The target is an AAA domain-containing protein from Pseudomonadota.

Target sequence: MSKILAVTNQKGGVGKTTTSVNLAASLAATKRRILLIDMDPQGNATMGSGINKHELATTSCDVLLGDAEIDATIISLEDWRYDLLPGNSELTLAEVKLMNMFGREFKLKTALEAVSANYDYIIIDCPSSLNMPISRI

Starting minibinder sequence: DPPGEEYVFEITAEGWLDEDGNDVVLFTIIYYDSNGDEDAVKLELNPAIGSYIAKDADGNILEEFDTLYELFDYLEDVLAELMQ

The two are predicted to dock like this:
Amino acid sequence: MSKILAVTNQKGGVGKTTTSVNLAASLAATKRRILLIDMDPQGNATMGSGINKHELATTSCDVLLGDAEIDATIISLEDWRYDLLPGNSELTLAEVKLMNMFGREFKLKTALEAVSANYDYIIIDCPSSLNMPISRI
Amino acid sequence: DPPGEEYVFEITAEGWLDEDGNDVVLFTIIYYDSNGDEDAVKLELNPAIGSYIAKDADGNILEEFDTLYELFDYLEDVLAELMQ
Repeated sequence: MSKILAVTNQKGGVGKTTTSVNLAASLAATKRRILLIDMDPQGNATMGSGINKHELATTSCDVLLGDAEIDATIISLEDWRYDLLPGNSELTLAEVKLMNMFGREFKLKTALEAVSANYDYIIIDCPSSLNMPISRI
Repeated sequence: DPPGEEYVFEITAEGWLDEDGNDVVLFTIIYYDSNGDEDAVKLELNPAIGSYIAKDADGNILEEFDTLYELFDYLEDVLAELMQ
């Protein structure tokens, strides 16, 4: 069972995105299978992974909206690093179209079911508290 | 109804430079105890000096590790216990 880690609220001037990329890289360096998901419209985790956010054909936005399959959108960065679900400013559109938090969280959770068995950890870089239920139900 | 659905753990992160200019990162894994009160485990990493420390919510040292592998093994044990 993969563990989902949402990197949310940063205290002070620390680079949230640098932290998310470093966490993903650190876990991958210990031979854990890692998916980093860029859910920030700024696309900084995507750029920090060495991917040009302006040249993406499909993104996490498309996956949330049901316009792309997550496994076809994931980018394998290198044989020994983490995988990336890239994001860019199109994510603002997903926020508008999925106007309630339950809809967005549900879409993400549903998409992750298709790939979660491939990863030990799934790390989500998000712009605000993505309050996914820590559920005992 | 058994627990066993996929769990999402919220992690906040902080970073600073130590006296020598080395990057220090603190991950705070937030969880709720049986009374519904918020609690945390904290992981402090300073790879440049090989320092890897697990702390409680108040900053008291729980465990110290020499390697990143050991710290993440500890994290996995913590997450597994919380998922029960």

All structures and outcomes here are computed predictions, and none has been measured in an experiment.

## Glu10→Arg

Glu10, in the binder's first strand, only grazes target Ala6. Is reversing its charge with Glu10→Arg predicted to mature affinity?

No, predicted affinity stays flat, and the starting design stands. Arginine brushes target Ala6, Thr8, Asn131 and Ile134, apparently without finding a firm partner.

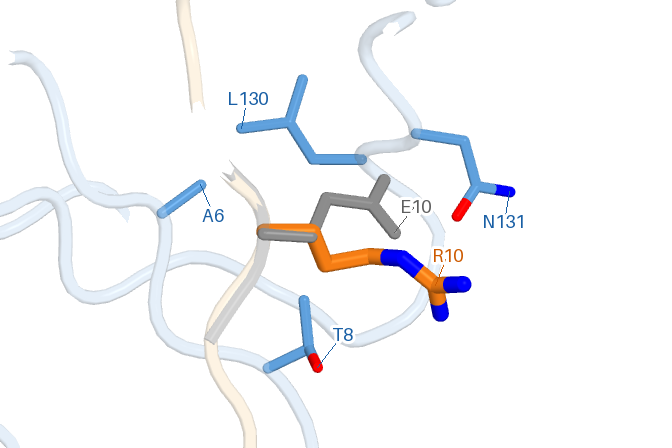
Glu10→Arg near target Ala6, Thr8 and Asn131, with the old side chain gray, the new one orange and target residues blue. The close-ups each come from a single predicted structure, whose polar contacts are dashed; the text goes by what most predictions agree on, which may be fewer bonds.

## Glu76→Asp

Glu76, on the binder's helix, forms a salt bridge with target Arg32 and rests against target Tyr121. Does Glu76→Asp leave predicted binding intact?

Yes, and it improves it greatly, making this the best design so far. Aspartate keeps the salt bridge and hydrogen-bonds to Tyr121, which binder Leu75 now also touches. Shortening the side chain by a carbon probably places the carboxylate where it can serve both partners.

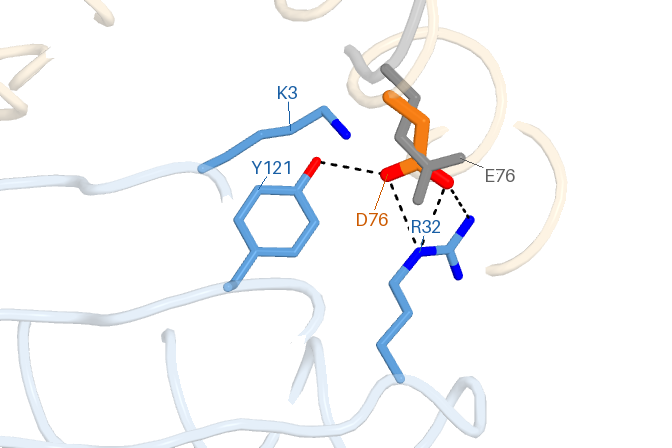
Glu76→Asp beside target Lys3, Arg32 and Tyr121.

## Glu14→Asp

Glu14, in the binder's first strand, lightly touches target Lys11 and Val14. Would the same shortening here, Glu14→Asp, give us a better binder?

No, the prediction is an equivalent binder, so Glu14 stays. Aspartate skims target Gln10 and Val14, and neither acid seems to engage this loop enough for length to matter.

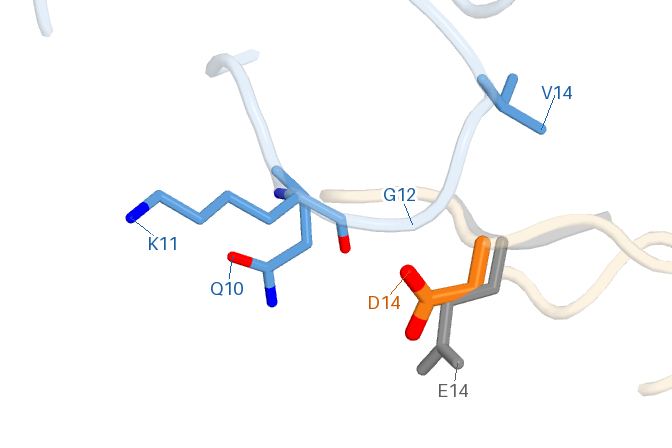
Glu14→Asp near target Gln10, Lys11 and Val14.

## Gly15→Tyr/Asp76→Gln

Gly15, in the binder's first strand, grazes target Gly12 and Val14, while Asp76 bonds to target Arg32 and Tyr121. Which word fits predicted binding after Gly15→Tyr/Asp76→Gln: stronger or weaker?

Weaker, by a wide margin, and the pair is dropped. Tyr15 hydrogen-bonds to target Thr19, but Gln76 makes only faint contact with target Lys3, Arg32 and Tyr121. Losing the aspartate's bonds is a likely cause, although the bulky tyrosine could contribute.

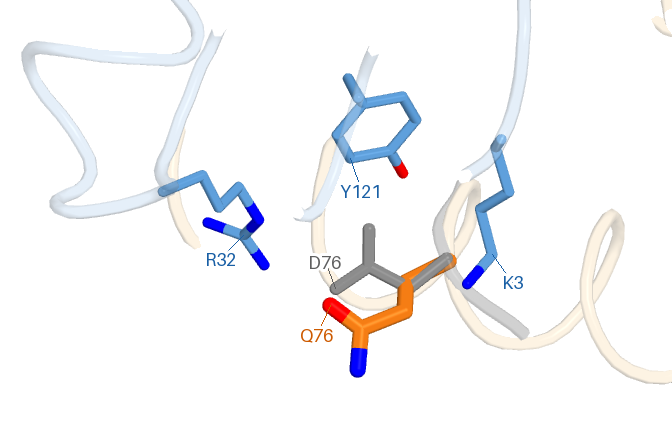
Asp76→Gln beside target Lys3, Arg32 and Tyr121.

## Phe27→Tyr/Leu75→Phe

Phe27, in the binder's second strand, lies against target Thr19 and Leu23, and Leu75, on its helix, meets target Tyr121. Would Phe27→Tyr/Leu75→Phe be expected to mature affinity?

No, computed affinity holds level, and the pair is set aside. Tyr27 keeps the same partners, while Phe75 reaches target Leu5 as well as Tyr121. Elsewhere, binder Tyr7 loses target Ser135. The changes may each be neutral, or they may offset one another.

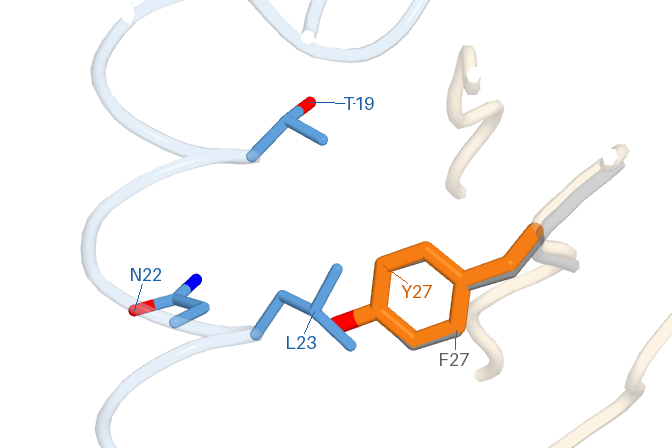
Phe27→Tyr with target Thr19, Asn22 and Leu23.

## Phe72→Gln

Phe72, on the binder's helix, nestles among target Ser26, Leu27, Thr30 and Arg32, and its backbone hydrogen-bonds to that arginine. Does modelled binding survive Phe72→Gln intact?

No, it is severely impaired in the prediction, so Phe72 stays. The binder cannot be placed reliably on the target, leaving no new contacts to interpret. A flexible polar amide presumably cannot replace a broad nonpolar ring against this target helix.

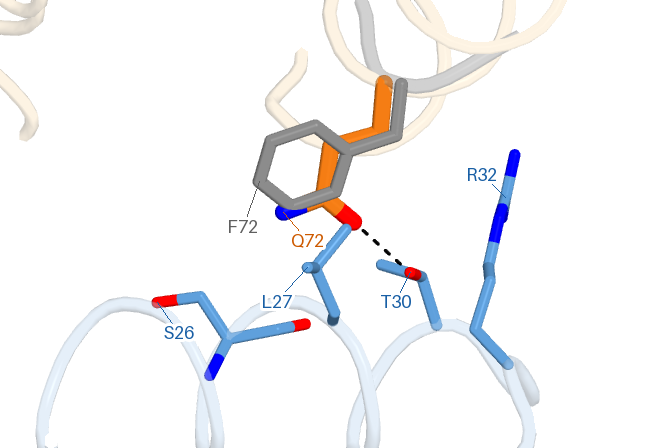
Phe72→Gln with target Ser26, Leu27, Thr30 and Arg32.

## Phe72→Trp/Met83→Glu

Binder Phe72 covers that patch around target Leu27, and Met83, at the end of the same binder helix, touches target Met1. Would ordering Phe72→Trp/Met83→Glu get us a better binder?

No, a worse one is predicted, and neither change is kept. Tryptophan adds contact with target Leu23 and a hydrogen bond to the backbone of Ser26, but stops packing against Arg32. Glu83 gives up target Met1 and hardly reaches Lys3. Either an oversized ring or the missing methionine could be responsible.

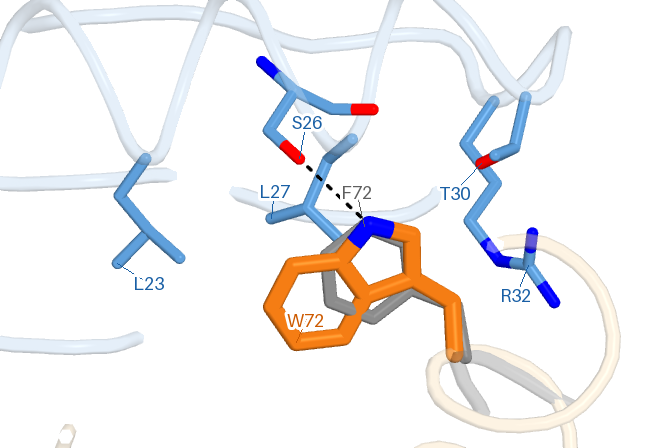
Phe72→Trp among target Leu23, Ser26, Leu27, Thr30 and Arg32.

## Leu68→Ser

Leu68, early in the binder's helix, leans on target Thr30. Is predicted binding stronger or weaker with Leu68→Ser?

Weaker, so leucine remains. Serine scarcely reaches Thr30, and binder Tyr7 and Tyr32 lose their contacts with target Ser135 and Ile134. A small polar side chain probably leaves uncovered the surface that leucine buries.

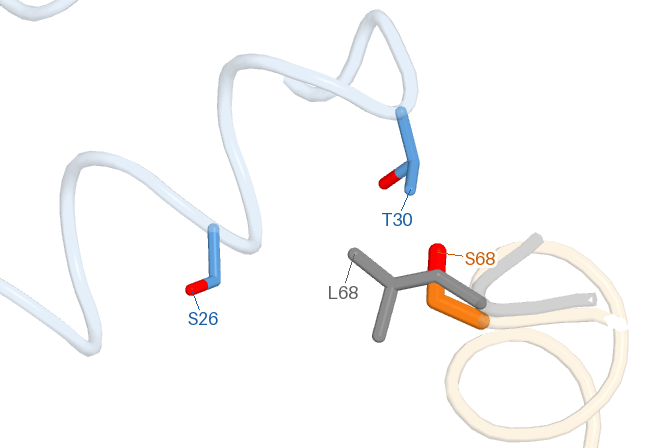
Leu68→Ser near target Ser26 and Thr30.

## Tyr69→Leu/Asp76→Asn

On the binder's helix, Tyr69 touches target Thr30, and Asp76 holds target Arg32 and Tyr121. Would Tyr69→Leu/Asp76→Asn count as affinity-maturing?

No, it sharply erodes predicted affinity and is discarded. Leu69 still meets Thr30, but Asn76 trades both of the aspartate's bonds for a hydrogen bond to target Lys3, and binder Leu75 leaves Tyr121. Asparagine is about the size of aspartate, which points to the lost charge, though this design does not isolate it.

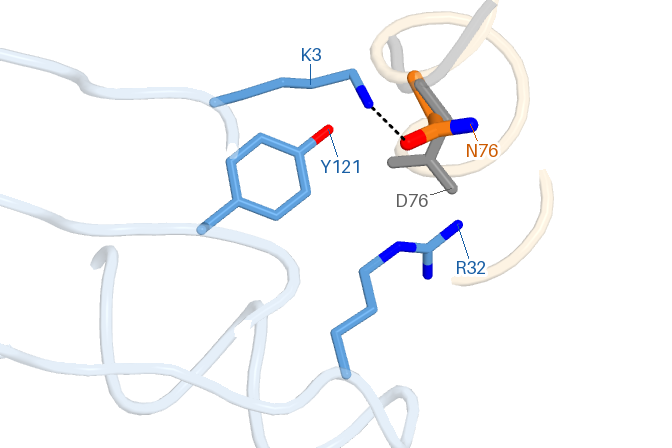
Asp76→Asn beside target Lys3, Arg32 and Tyr121.

## Tyr69→Thr

Now take binder Tyr69 alone, resting on target Thr30. Does Tyr69→Thr leave binding intact?

Yes, predicted binding is essentially untouched, and the best design so far keeps its tyrosine. Threonine only brushes target Thr30 and Arg32, so the ring appears dispensable. That strengthens the suspicion that Asn76 causes the previous design's loss.

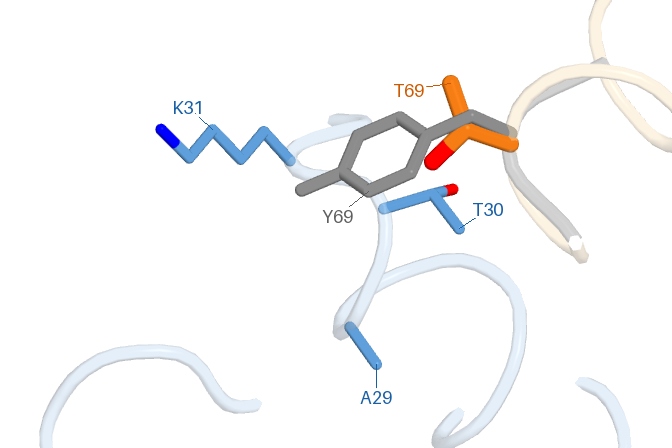
Tyr69→Thr near target Ala29, Thr30 and Lys31.

## Glu6→Ala/Glu14→Lys

Glu6, in the binder's opening loop, lies on target Ile4, while Glu14 grazes target Lys11 and Val14. Would Glu6→Ala/Glu14→Lys give us a better binder than we have?

No, it is modelled as equivalent and is not carried forward. Ala6 has no lasting contact, Lys14 settles against target Gln10, and binder Thr12 hydrogen-bonds to that glutamine. The gains and losses may be minor, or may cancel.

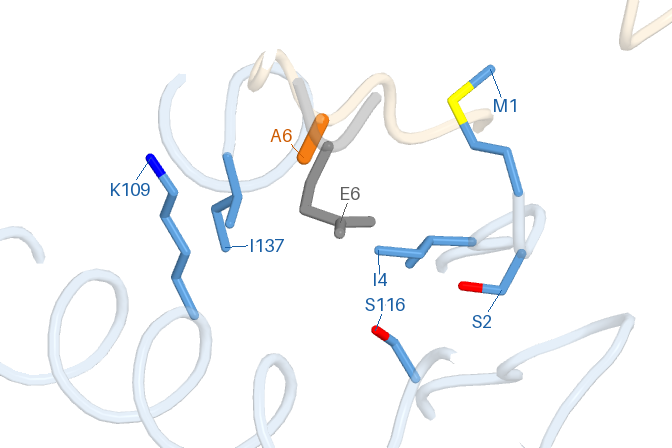
Glu6→Ala with target Met1, Ser2 and Ile4.

## Asp1→Ser/Ile11→Val

Asp1, at the binder's tip, skims target Arg136 and Ile137. Ile11, in its first strand, touches target Leu5, Val7 and Leu23 and pairs backbone to backbone with Ala6 and Thr8. Should we expect stronger or weaker binding from Asp1→Ser/Ile11→Val?

Stronger, by the prediction, and both changes join the best design so far. Val11 keeps the backbone bonds and the Leu5 contact, Ser1 grazes target Ser135, and binder Met83 gains target Lys3. Valine suits strands and may fit the pairing more easily, but the contacts do not clearly explain the gain, and neither change can be credited alone.

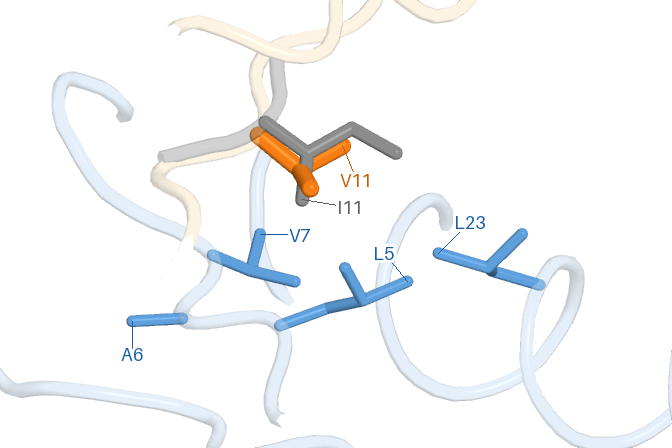
Ile11→Val among target Leu5, Ala6, Val7 and Leu23.

## Phe9→Glu/Glu10→Met

In the same binder strand, Phe9 rests on target Leu5 and makes backbone hydrogen bonds with Ile4 and Ala6. Binder Glu10 lightly touches target Ala6, Thr8 and Asn131. Does Phe9→Glu/Glu10→Met mature affinity?

No, it erodes computed affinity, so both are left behind. Glu9 preserves the backbone bonds and still meets Leu5, while Met10 lies against Ala6 and Thr8. Putting a charge against nonpolar Leu5 is a plausible cost, though methionine may share the blame.

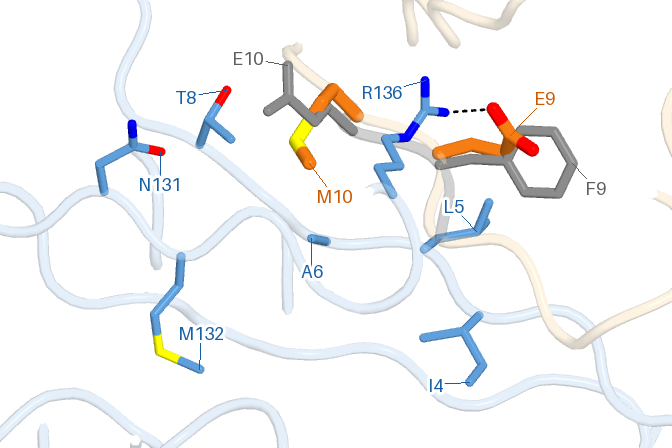
Phe9→Glu/Glu10→Met along target Ile4, Leu5, Ala6 and Thr8.

## Ser1→Tyr/Pro2→Trp

At the binder's tip, Ser1 just reaches target Ser135, and Pro2 has no settled partner. Does Ser1→Tyr/Pro2→Trp leave binding intact?

No, predicted binding suffers badly, and the pair is rejected. Neither aromatic ring finds a stable place on the target, although binder Tyr69 gains target Lys31. These contacts do not account for so large a loss.

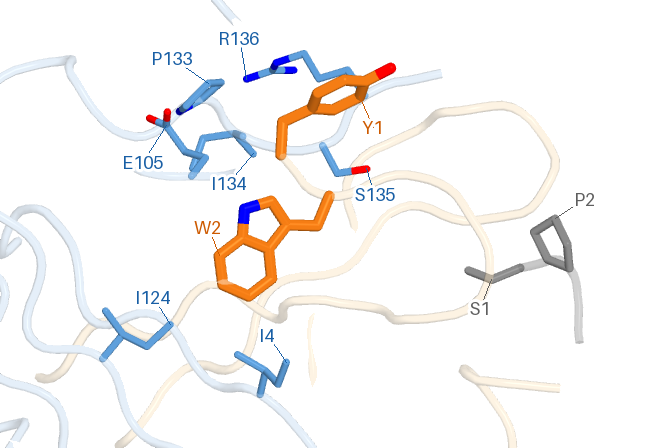
Ser1→Tyr/Pro2→Trp with target Ile134, Ser135 and Arg136, the old binder laid onto the new pose.

## Val8→Met

Val8, just before the binder's first strand, sits against target Ile4. Would ordering Val8→Met bring us a better binder?

No, an equivalent one is expected, and valine stays. Methionine spreads across target Ile4, Ala6, Ile124 and Ile134. The cost of immobilizing a flexible side chain may offset the extra nonpolar contact.

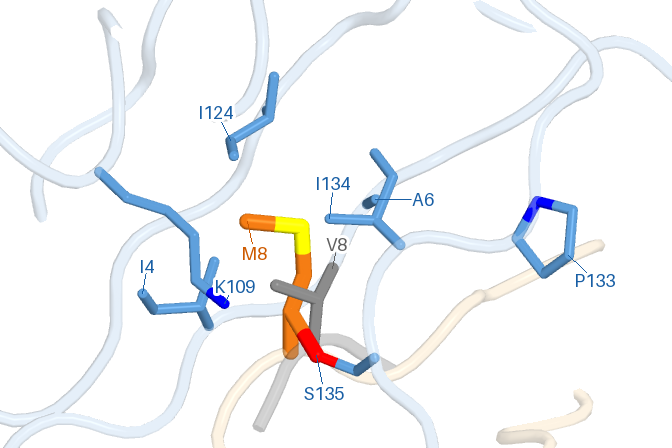
Val8→Met among target Ile4, Ala6, Ile124 and Ile134.

## Glu6→Gln

Return to Glu6 in the binder's opening loop, lying on target Ile4. With its charge removed by Glu6→Gln, is predicted binding stronger or weaker?

Neither; it is about equal, and Glu6 is retained. Glutamine leaves Ile4 and grazes target Met1 and Ile134. Together with the earlier alanine, this suggests that the position contributes little.

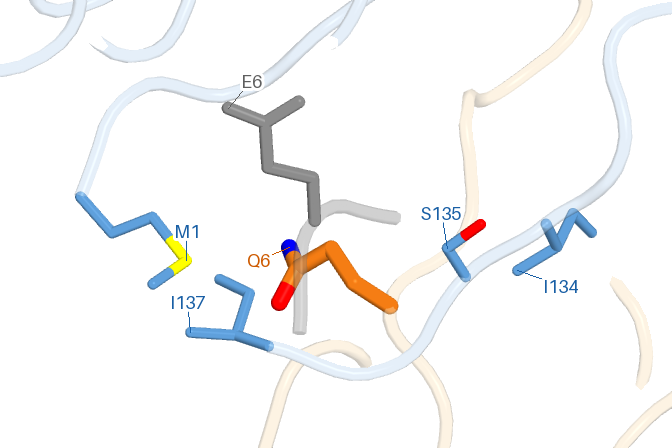
Glu6→Gln near target Met1 and Ile134, with the old binder superimposed on the new pose.

## Phe27→Tyr

Binder Phe27 still lies on Thr19 and Leu23 of the target helix. Would Phe27→Tyr, this time alone, be an affinity-maturing change?

Yes, it matures predicted affinity and gives the best design so far. The ring keeps both partners. Elsewhere, binder Thr12 hydrogen-bonds to target Gln10, binder Ala13 pairs with the backbone of target Val14, and binder Val8 reaches target Ile137. The hydroxyl shows no bond of its own to the target, so it may help indirectly by settling the first strand. The earlier flat result could reflect either the accompanying Phe75 or the Asp1 and Ile11 in that design.

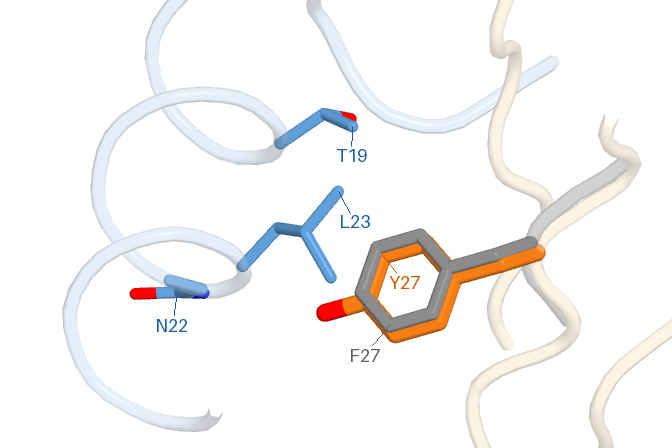
Phe27→Tyr beside target Thr19, Asn22 and Leu23.

## Glu10→Pro/Ala80→Asp

Binder Glu10 now touches and hydrogen-bonds to target Thr8, while Ala80, on the binder's helix, grazes target Lys3. Does Glu10→Pro/Ala80→Asp leave binding intact?

Yes, modelled binding is essentially unchanged, and the pair is not adopted. Pro10 meets target Ile134 and Asp80 forms a salt bridge with Lys3, but the hydrogen bonds from binder Thr12 and Ala13 disappear. Proline may disturb the strand enough to cancel any benefit from the salt bridge.

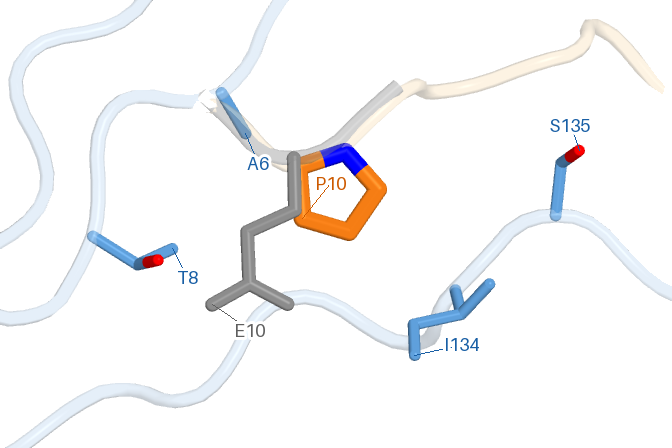
Glu10→Pro near target Ala6, Thr8 and Ile134.

## What the predictions favor

The best design overall carries Asp1→Ser/Ile11→Val/Phe27→Tyr/Glu76→Asp and is predicted to bind far better than the start.

Its sequence: SPPGEEYVFEVTAEGWLDEDGNDVVLYTIIYYDSNGDEDAVKLELNPAIGSYIAKDADGNILEEFDTLYELFDYLDDVLAELMQ

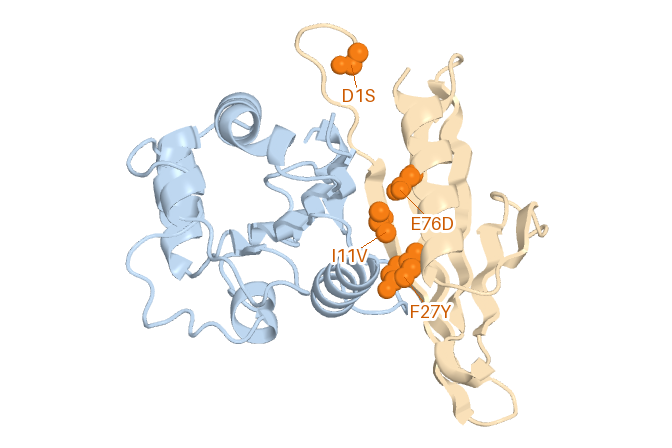
The final complex, with the target pale blue, the binder pale orange and side chains that differ from the start as orange spheres.

So what does this target want? On the binder's helix, the predictions favor a short acid at position 76, where aspartate engages both target Arg32 and Tyr121. Glutamate does much worse, as do both paired designs with a neutral amide there. They also favor nonpolar bulk against the target helix around Ser26 and Thr30, supplied by binder Phe72 and Leu68.

The binder's first strand pairs its backbone with target Ile4, Ala6, Thr8 and Val14 through positions 9, 11 and 13. The favored designs present nonpolar Phe9 and compact Val11 to target Leu5, though both preferences come from paired changes. In that setting, tyrosine is preferred at binder position 27, over target Thr19 and Leu23.

Binder positions 6, 8, 10, 14 and 69 accept some substitutions without predicted gain, and extra contacts alone promise little. The predictions argue against polar replacements at 68 and 72 and, less directly, against losing the charge at 76, placing an acid at 9, combining Trp72 with Glu83, or loading the binder's tip with large aromatic rings.